Designing an antibody Fv against a Bacillus RNase A-like domain

An arginine on a target loop, held between acidic side chains of the antibody, is the most distinctive residue of this site. The target is an RNase A-like domain-containing protein from Bacillus, and the binder is an Fv with a heavy chain (HC) and a light chain (LC). Every structure and binding effect here is computed rather than measured.

Target: VPGGGLGAHEARGGHLLERHVGKTDEELLQRLESDTRITGASTFTDRATAENIANNVLNNPRNQELIQNWLNNSRNNRPLALPYSGNEIIGRGIQRGSTTIEEMTNAKIILKKDANGKFILTGYPN

Starting Fv: VH: EVQLLESGGGVVQPGGSLRLSCAASGFTSKNSNENWVRQAPGRGLEWVSAIRSIGGSTYYADSVKGRFTISRDNSKNTLYLQMNSLRAEDTAVYYCAKYKAFDLGYDWVQAIAYWGQGTLVTVSS VL: DIVMTQSPLSLPVTPGEPASISCRSSQSLLALNGYDDVDWYLQKPGQSPQLLIYLNDYRASGVPDRFSGSGSGTDFTLKISRVEAEDVGVYYCMQGFQPPYTFGQGTRLEIK

Predicted structure:
């Protein structure tokens, strides 16, 4: 993963590994109960999967162009969401209002920028 | 399209009881948290109660805690507010209100955006 | 309970001119998820409330871009860049940070 791996991004203030890797069904349900603003909770199957998806997304040339445009736009300080679409199960999650945990093949990787550049803020299957 | 319709309002004496209903229709696959909000005549909005579909946790304003009970019948897609030991200060239009999901691109969040027309509760002797 | 204090409570405006409504909370509304947990509603005469702004500065679907929210922590502002006749009504801020959720007192906007 560009930027020194997911651990390096986490050290800069990201929370992908903390919130979205290897979570149990009980942990997902507890997160939905405690945070009334989120509409779902999900987890990558394991760290190797999360690193593979983040690496794929950040090395995609189309995404690299979007990232550069976003970095150059000094008026936009909101996070940048980069989608991933695939055919293999990469995680699972639950939507608010459901009791069913669903298998997931898609994901988002979310970037944040600061004075030192960009880092992965979070990412999750969806 | 999501539609909410409150019913069960009316005139009741102090100390009496009423049960309000809110029938929901339309597609709402992403939200399940439901609220009651009231507005006394000529006054501002006051949040009253909420229920969450996951776990069924309930929350109440201090002014109604112990007297009001929120509940939901999922088979009828109907929200209820049982109001006991009613007082003159409970006189208000009662709205049911539901969360709507919003896509920020980088996150999905929700906020109260669906409102019924309201039902009037009058507590007077 | 978190107290939400609005000012002004009455706001006469000339059509075409800007308007600004302040909302102050008794404690920080900045949640651990990074959002300021304040929403803004408009209640037009004879109508139910409608959501204008959620989480401080996000416009709800269908809300004109002349409406904007700003602020952080305990001090929040709703701005209307050019007031139109259809903007009359009572404006409320609401904290969604923790139960019991609470509204401001309301600001009545009128055309003078």
């Amino acid at each position: 993963v560009p930027g020194g791996g997911l651990g390096a991004h986490e050290a800069r203030g990201g929370h992908l590994l903390e919130r979205h890797v290897g979570k149990t069904d009980e942990e997902l349900l507890q997160r939905l109960e405690s945070d009334t603003r989120i509409t779902g909770a999900s987890t990558f199957t394991d760290r190797a999967t999360a690193e593979n998806i983040a690496n794929n997304v950040l090395n995609n040339p189309r995404n690299q162009e979007l990232i550069q445009n976003w970095l150059n736009n000094s008026r936009n300080n909101r996070p940048l969401a980069l989608p991933y679409s695939g055919n293999e199960i990469i995680g699972r999650g639950i939507q608010r209002g459901s009791t069913t945990i669903e298998e997931m093949t898609n994901a988002k990787i979310i970037l944040k920028k600061d004075a030192n550049g960009k880092f992965i803020l979070t990412g999750y299957p969806n | 399209e999501v539609q909410l319709l409150e019913s069960g309002g009316g005139v009741v004496q102090p100390g009496g009881s009423l049960r309000l209903s809110c029938a929901a229709s339309g597609f709402t696959s992403k939200n399940s948290n439901e609220n009651w909000v009231r507005q006394a005549p000529g006054r501002g909005l006051e949040w009253v109660s909420a229920i969450r579909s996951i776990g069924g946790s309930t929350y109440y304003a201090d002014s109604v805690k112990g007297r009001f009970t929120i509940s939901r019948d999922n088979s009828k897609n109907t929200l209820y507010l049982q109001m006991n030991s009613l007082r003159a200060e409970d006189t208000a239009v009662y709205y049911c209100a539901k969360y709507k999901a919003f896509d920020l691109g980088y996150d999905w969040v929700q906020a109260i955006a669906y409102w019924g027309q309201g039902t009037l509760v009058t507590v007077s002797s | 309970d978190i107290v939400m204090t609005q000012s002004p409570l009455s706001l006469p405006v000339t059509p075409g001119e800007p308007a600004s409504i302040s909302c102050r909370s008794s404690q920080s509304l900045l949640a651990l998820n990074g959002y300021d947990d304040v929403d803004w509603y408009l209640q037009k005469p004879g109508q139910s409330p409608q959501l204008l702004i959620y989480l401080n500065d996000y416009r709800a679907s269908g809300v004109p871009d002349r409406f904007s929210g700003s602020g952080s922590g305990t001090d929040f502002t709703l701005k209307i860049s050019r007031v139109e006749a259809e903007d009359v009504g009572v404006y409320y801020c609401m904290q969604g940070f923790q139960p019991p959720y609470t509204f401001g007192q309301g600001t009545r906007l009128e055309i003078k």

Numbering runs sequentially along each chain, and residues without HC or LC belong to the target. That arginine, R37, forms salt bridges with LC D37 and LC D39. Nearby, CDR-L2 meets R78, CDR-H2 faces the helix carrying E33, and HC Y106 rests on P79, A81 and I110. Each mutant is compared with the incumbent, the best design so far.

1. Would you say HC I54->T with LC V38->Y binds more tightly or more loosely than the starting design? More tightly, by prediction. In CDR-H2, the isoleucine grazes E33, G97 and S98, while the smaller, polar threonine lightly touches L29, L32, E33, R96 and G97. In CDR-L1, the valine has no lasting contact and the tyrosine just reaches R37. LC Y58 loses its hydrogen bond to R78. These contacts hardly explain the gain, and neither swap can be credited alone. Both enter the incumbent.

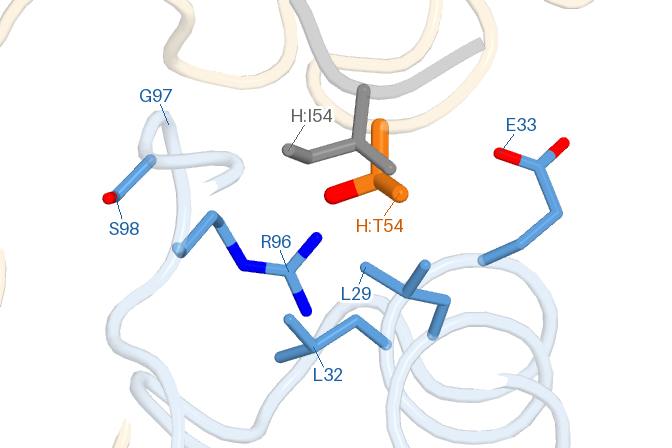
HC I54->T beside L29, L32, E33, R96, G97 and S98, with the old side chain gray, the new one orange and the target's residues blue. In every panel, a dashed line is a polar contact in that particular model; some don't hold up in repeat predictions, and the text doesn't count them.

2. Should we worry about what LC D37->S with LC D57->N does to binding? Yes, it is predicted to worsen greatly. The aspartates, in CDR-L1 and CDR-L2, form salt bridges with R37 and R78 respectively, and the mutant cannot be placed reliably on the target. Neutral side chains presumably make poorer partners for these arginines, though we cannot divide the blame. The incumbent stays.

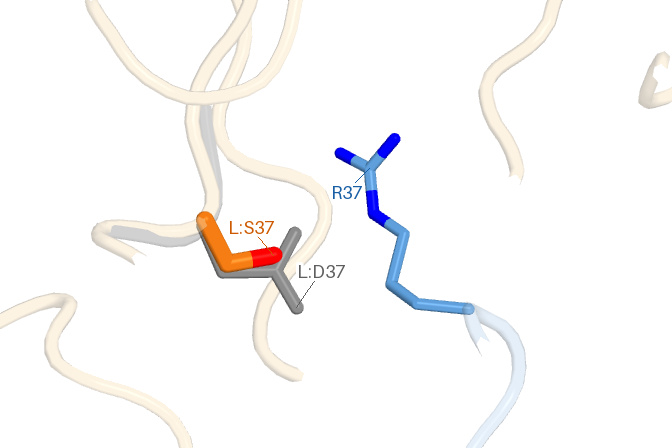
LC D37->S near R37, with the mutant laid onto the earlier design's pose.

3. Does HC N33->E increase binding, decrease it or leave it unchanged? Predicted binding is about unchanged. This CDR-H1 asparagine brushes T36 and R96, and the glutamate forms a salt bridge with R96. The charge pairing may only repay the cost of stripping water from both partners. The swap is not kept.

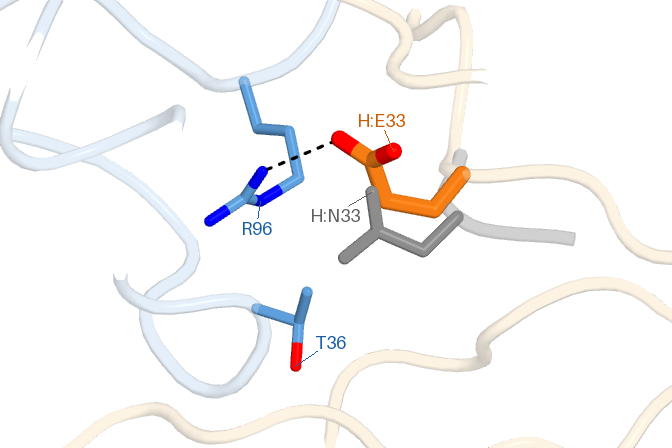
HC N33->E near T36 and R96.

4. Tighter or looser binding after HC Y99->M with LC D37->S? Looser, in the model. The CDR-H3 tyrosine only skims T36, whereas the aspartate lies against R37 and pairs with its charge. No dependable pose emerges for the mutant. Both mutants carrying LC D37->S lose ground, which suggests that the salt bridge matters, but neither isolates it. We keep the incumbent.

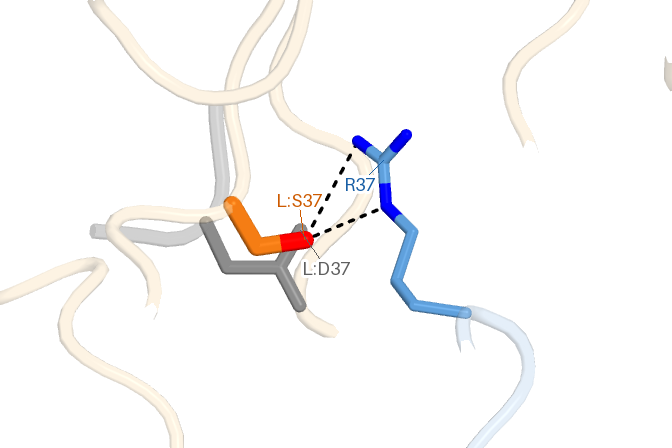
LC D37->S near R37.

5. Can you tell whether HC G55->R gives the target a stronger partner? Yes, a far stronger one is predicted. The CDR-H2 glycine makes only glancing contact with E33. The arginine reaches along the helix to form a salt bridge with E26, packs against E33 and hydrogen-bonds to it through the backbone. HC G56 also gains a backbone hydrogen bond to E33, and HC S57 now packs against it. A long, positive side chain suits this acidic helix and seems to seat the whole loop. This mutant becomes the incumbent.

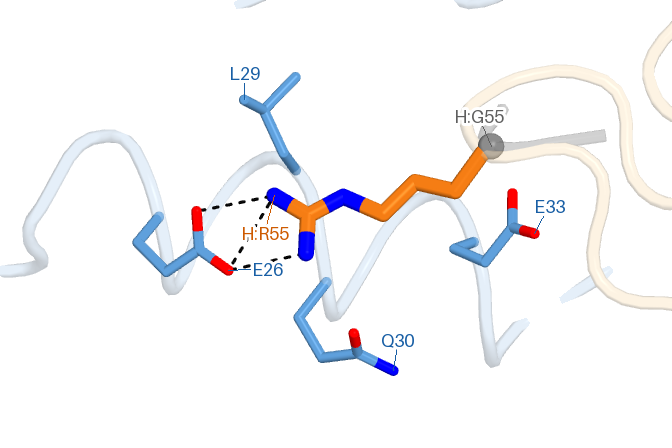
HC G55->R beside E26, L29, Q30 and E33.

6. Is HC Q110->F likely to make the Fv stickier? No, the prediction is much less sticky. This CDR-H3 glutamine lies against R37 and T39, while its backbone hydrogen-bonds to R37. With phenylalanine, the model finds no convincing arrangement. A rigid ring may be too bulky where the backbones approach so closely, and the swap is dropped.

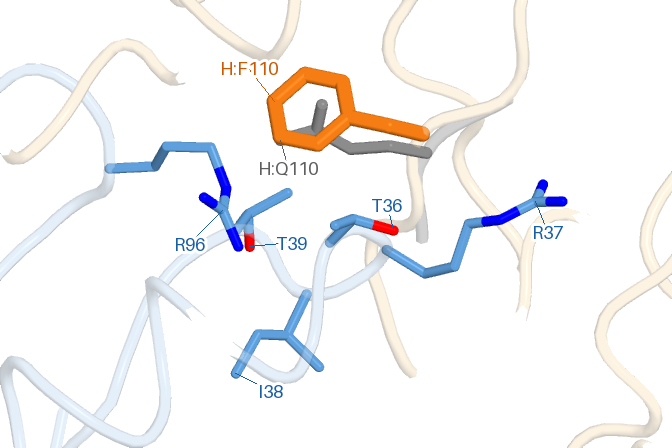
HC Q110->F beside T36, R37, I38, T39 and R96.

7. Would you expect HC Y99->N to bind more tightly or more loosely than the incumbent? Far more loosely, as computed. In the incumbent this tyrosine packs against T36, and with asparagine the pose becomes uncertain. The short amide probably cannot fill the tyrosine's space or support CDR-H3 in the same way. The tyrosine stays.

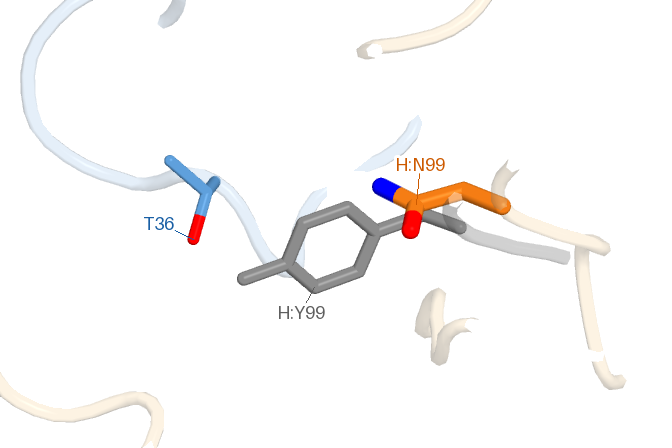
HC Y99->N near T36.

8. Need we be concerned about HC S57->D? Yes, predicted binding falls sharply. This CDR-H2 serine hydrogen-bonds to E33 through both side chain and backbone. Aspartate keeps the backbone bond and the packing, but replaces the hydroxyl's bond with a negative charge close to the glutamate. HC R52 also loses its hydrogen bond to the S34 backbone. Repulsion is the likely cause, and the incumbent stands.

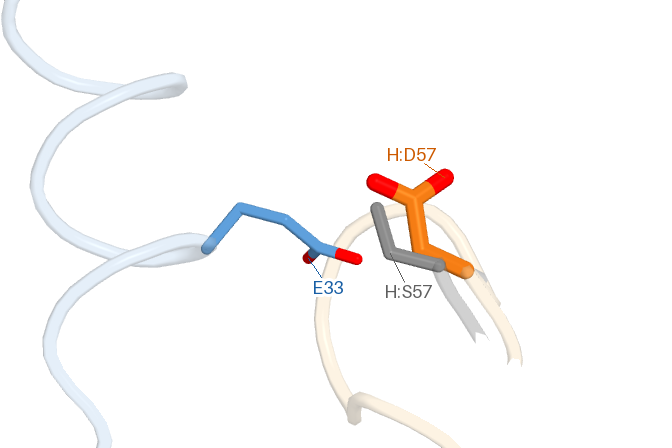
HC S57->D beside E33.

9. How would you classify binding after HC Y99->F: increased, decreased or unchanged? Decreased, according to the prediction. Phenylalanine packs against T36 just as tyrosine does, yet HC S57 stops packing on E33 and HC Q110 on T39. Only a hydroxyl has gone, so we may infer that it helps position the loops and that a ring alone is insufficient. Tyrosine is retained.

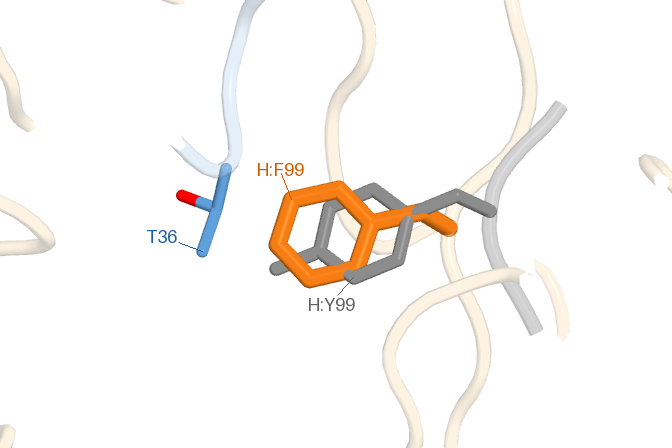
HC Y99->F beside T36.

10. Tighter or looser with HC S53->L and HC G56->E? Much looser, the model says. In CDR-H2, the serine lightly touches E33 and R96, and the glycine's backbone hydrogen-bonds to E33. Neither replacement holds a contact with the target. HC T54 also loses its packing and backbone bond with E33, and HC R52 its bond to the S34 backbone. Added bulk, lost flexibility or another acid near the helix could each unseat the loop. Neither swap is kept.

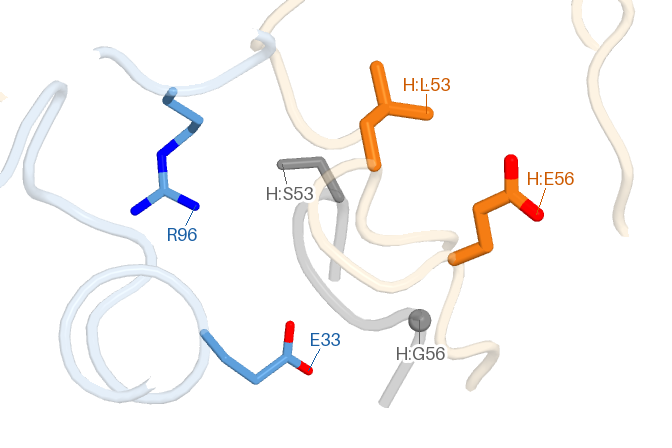
HC S53->L and HC G56->E near E33 and R96.

11. Could you judge whether HC R52->H offers the target a stronger partner? No, a far weaker one is expected. This CDR-H2 arginine hydrogen-bonds to the backbone of E33 and S34 and packs against E33 and T36. The histidine mutant has no trustworthy pose. Shorter and mostly neutral, histidine probably cannot reach the carbonyls at the helix's end. The arginine remains.

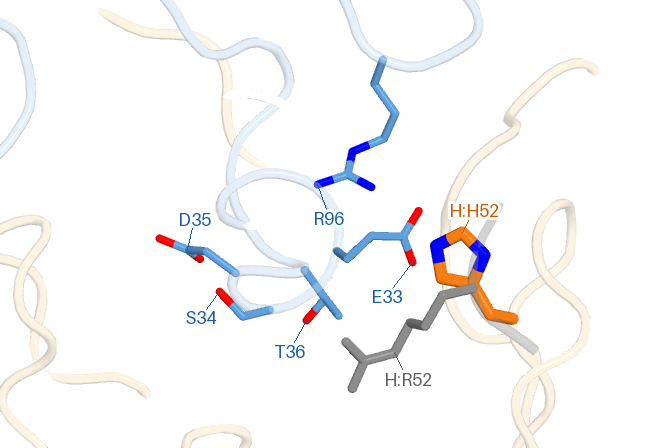
HC R52->H near E33, S34, D35, T36 and R96.

12. Is the Fv likely to be stickier after HC Q110->L? Yes, it is modelled as stickier. Leucine preserves the glutamine's backbone hydrogen bonds to R37 and its packing on R37 and T39, and it also packs against R96. Elsewhere, HC T54 gains packing on L32 and HC D107 a hydrogen bond to Y124, while LC D37 stops packing on R37. A compact hydrophobic side chain plausibly fits against the arginines' hydrocarbon stems where phenylalanine does not. This is the new incumbent.

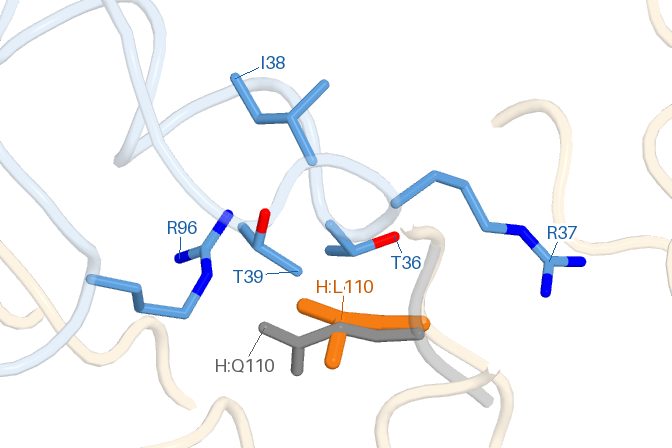
HC Q110->L beside T36, R37, I38, T39 and R96.

13. Would you say LC F97->K binds more tightly or more loosely? Neither; it is predicted to bind about as well. At this CDR-L3 position, neither phenylalanine nor lysine makes lasting contact with the target, which probably explains why such different chemistry matters so little. The incumbent is unchanged.

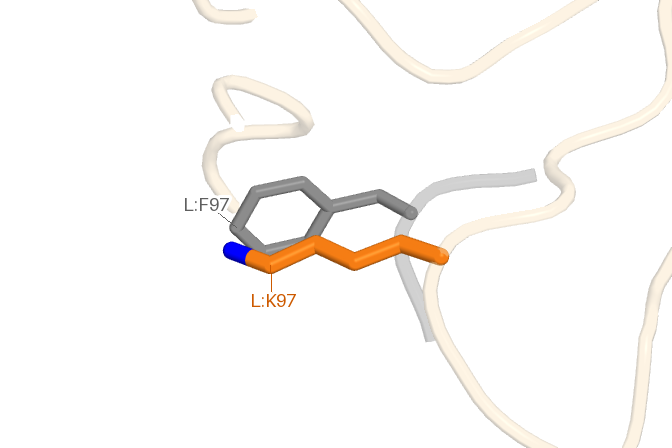
LC F97->K, with no target residue close enough to be drawn.

14. Is there cause to worry about HC S53->I with HC L110->Y? Yes, computed binding is far worse. The serine now hydrogen-bonds to R96, and the leucine sits against R37, T39 and R96. The mutant yields no reliable pose. Isoleucine removes a hydroxyl, and tyrosine puts a ring where phenylalanine fares badly, so either could be responsible. Both are discarded.

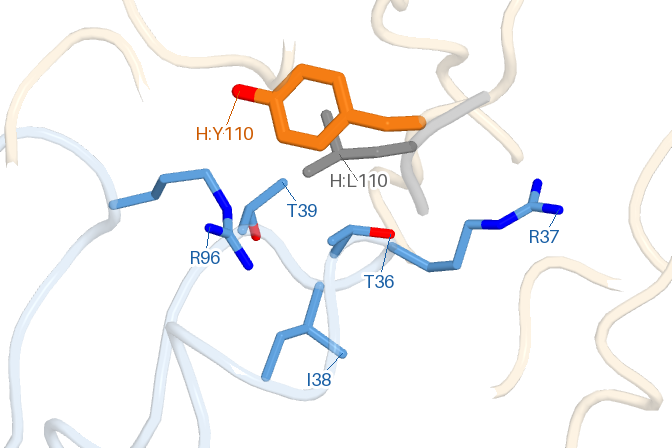
HC L110->Y beside T36, R37, I38, T39 and R96.

The best design overall is mutant 12, carrying HC I54->T, HC G55->R, HC Q110->L and LC V38->Y. Its interface is modelled with confidence, and it is predicted to bind far better than the starting Fv.

Final Fv: VH: EVQLLESGGGVVQPGGSLRLSCAASGFTSKNSNENWVRQAPGRGLEWVSAIRSTRGSTYYADSVKGRFTISRDNSKNTLYLQMNSLRAEDTAVYYCAKYKAFDLGYDWVLAIAYWGQGTLVTVSS VL: DIVMTQSPLSLPVTPGEPASISCRSSQSLLALNGYDDYDWYLQKPGQSPQLLIYLNDYRASGVPDRFSGSGSGTDFTLKISRVEAEDVGVYYCMQGFQPPYTFGQGTRLEIK

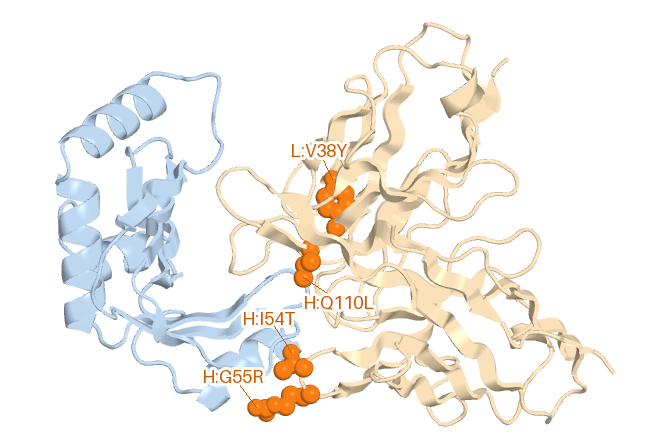
The whole final complex, with the target pale blue, the binder pale orange and side chains that differ from the start as orange spheres.

What, then, does this target want? Along its acidic helix, the predictions favor arginine at HC 55 for E26, arginine at HC 52 for the E33 backbone, and a small hydrogen-bond donor at HC 57 for the E33 side chain. The compact HC S53, HC T54 and HC G56 complete that loop. Around T36 to T39, they favor tyrosine at HC 99, whose hydroxyl can bond to T36 in the final model, and leucine at HC 110. Aspartates at LC 37, 39 and 57 pair with R37 and R78, and HC Y106 covers the hydrophobic patch, though none of these is tested alone.

The predictions argue against an acid beside E33, histidine at HC 52, an aromatic ring at HC 110 and replacing HC Y99. With less certainty, since the swaps come in pairs, they also disfavor bulk at HC 53 or 56 and neutralizing the LC aspartates.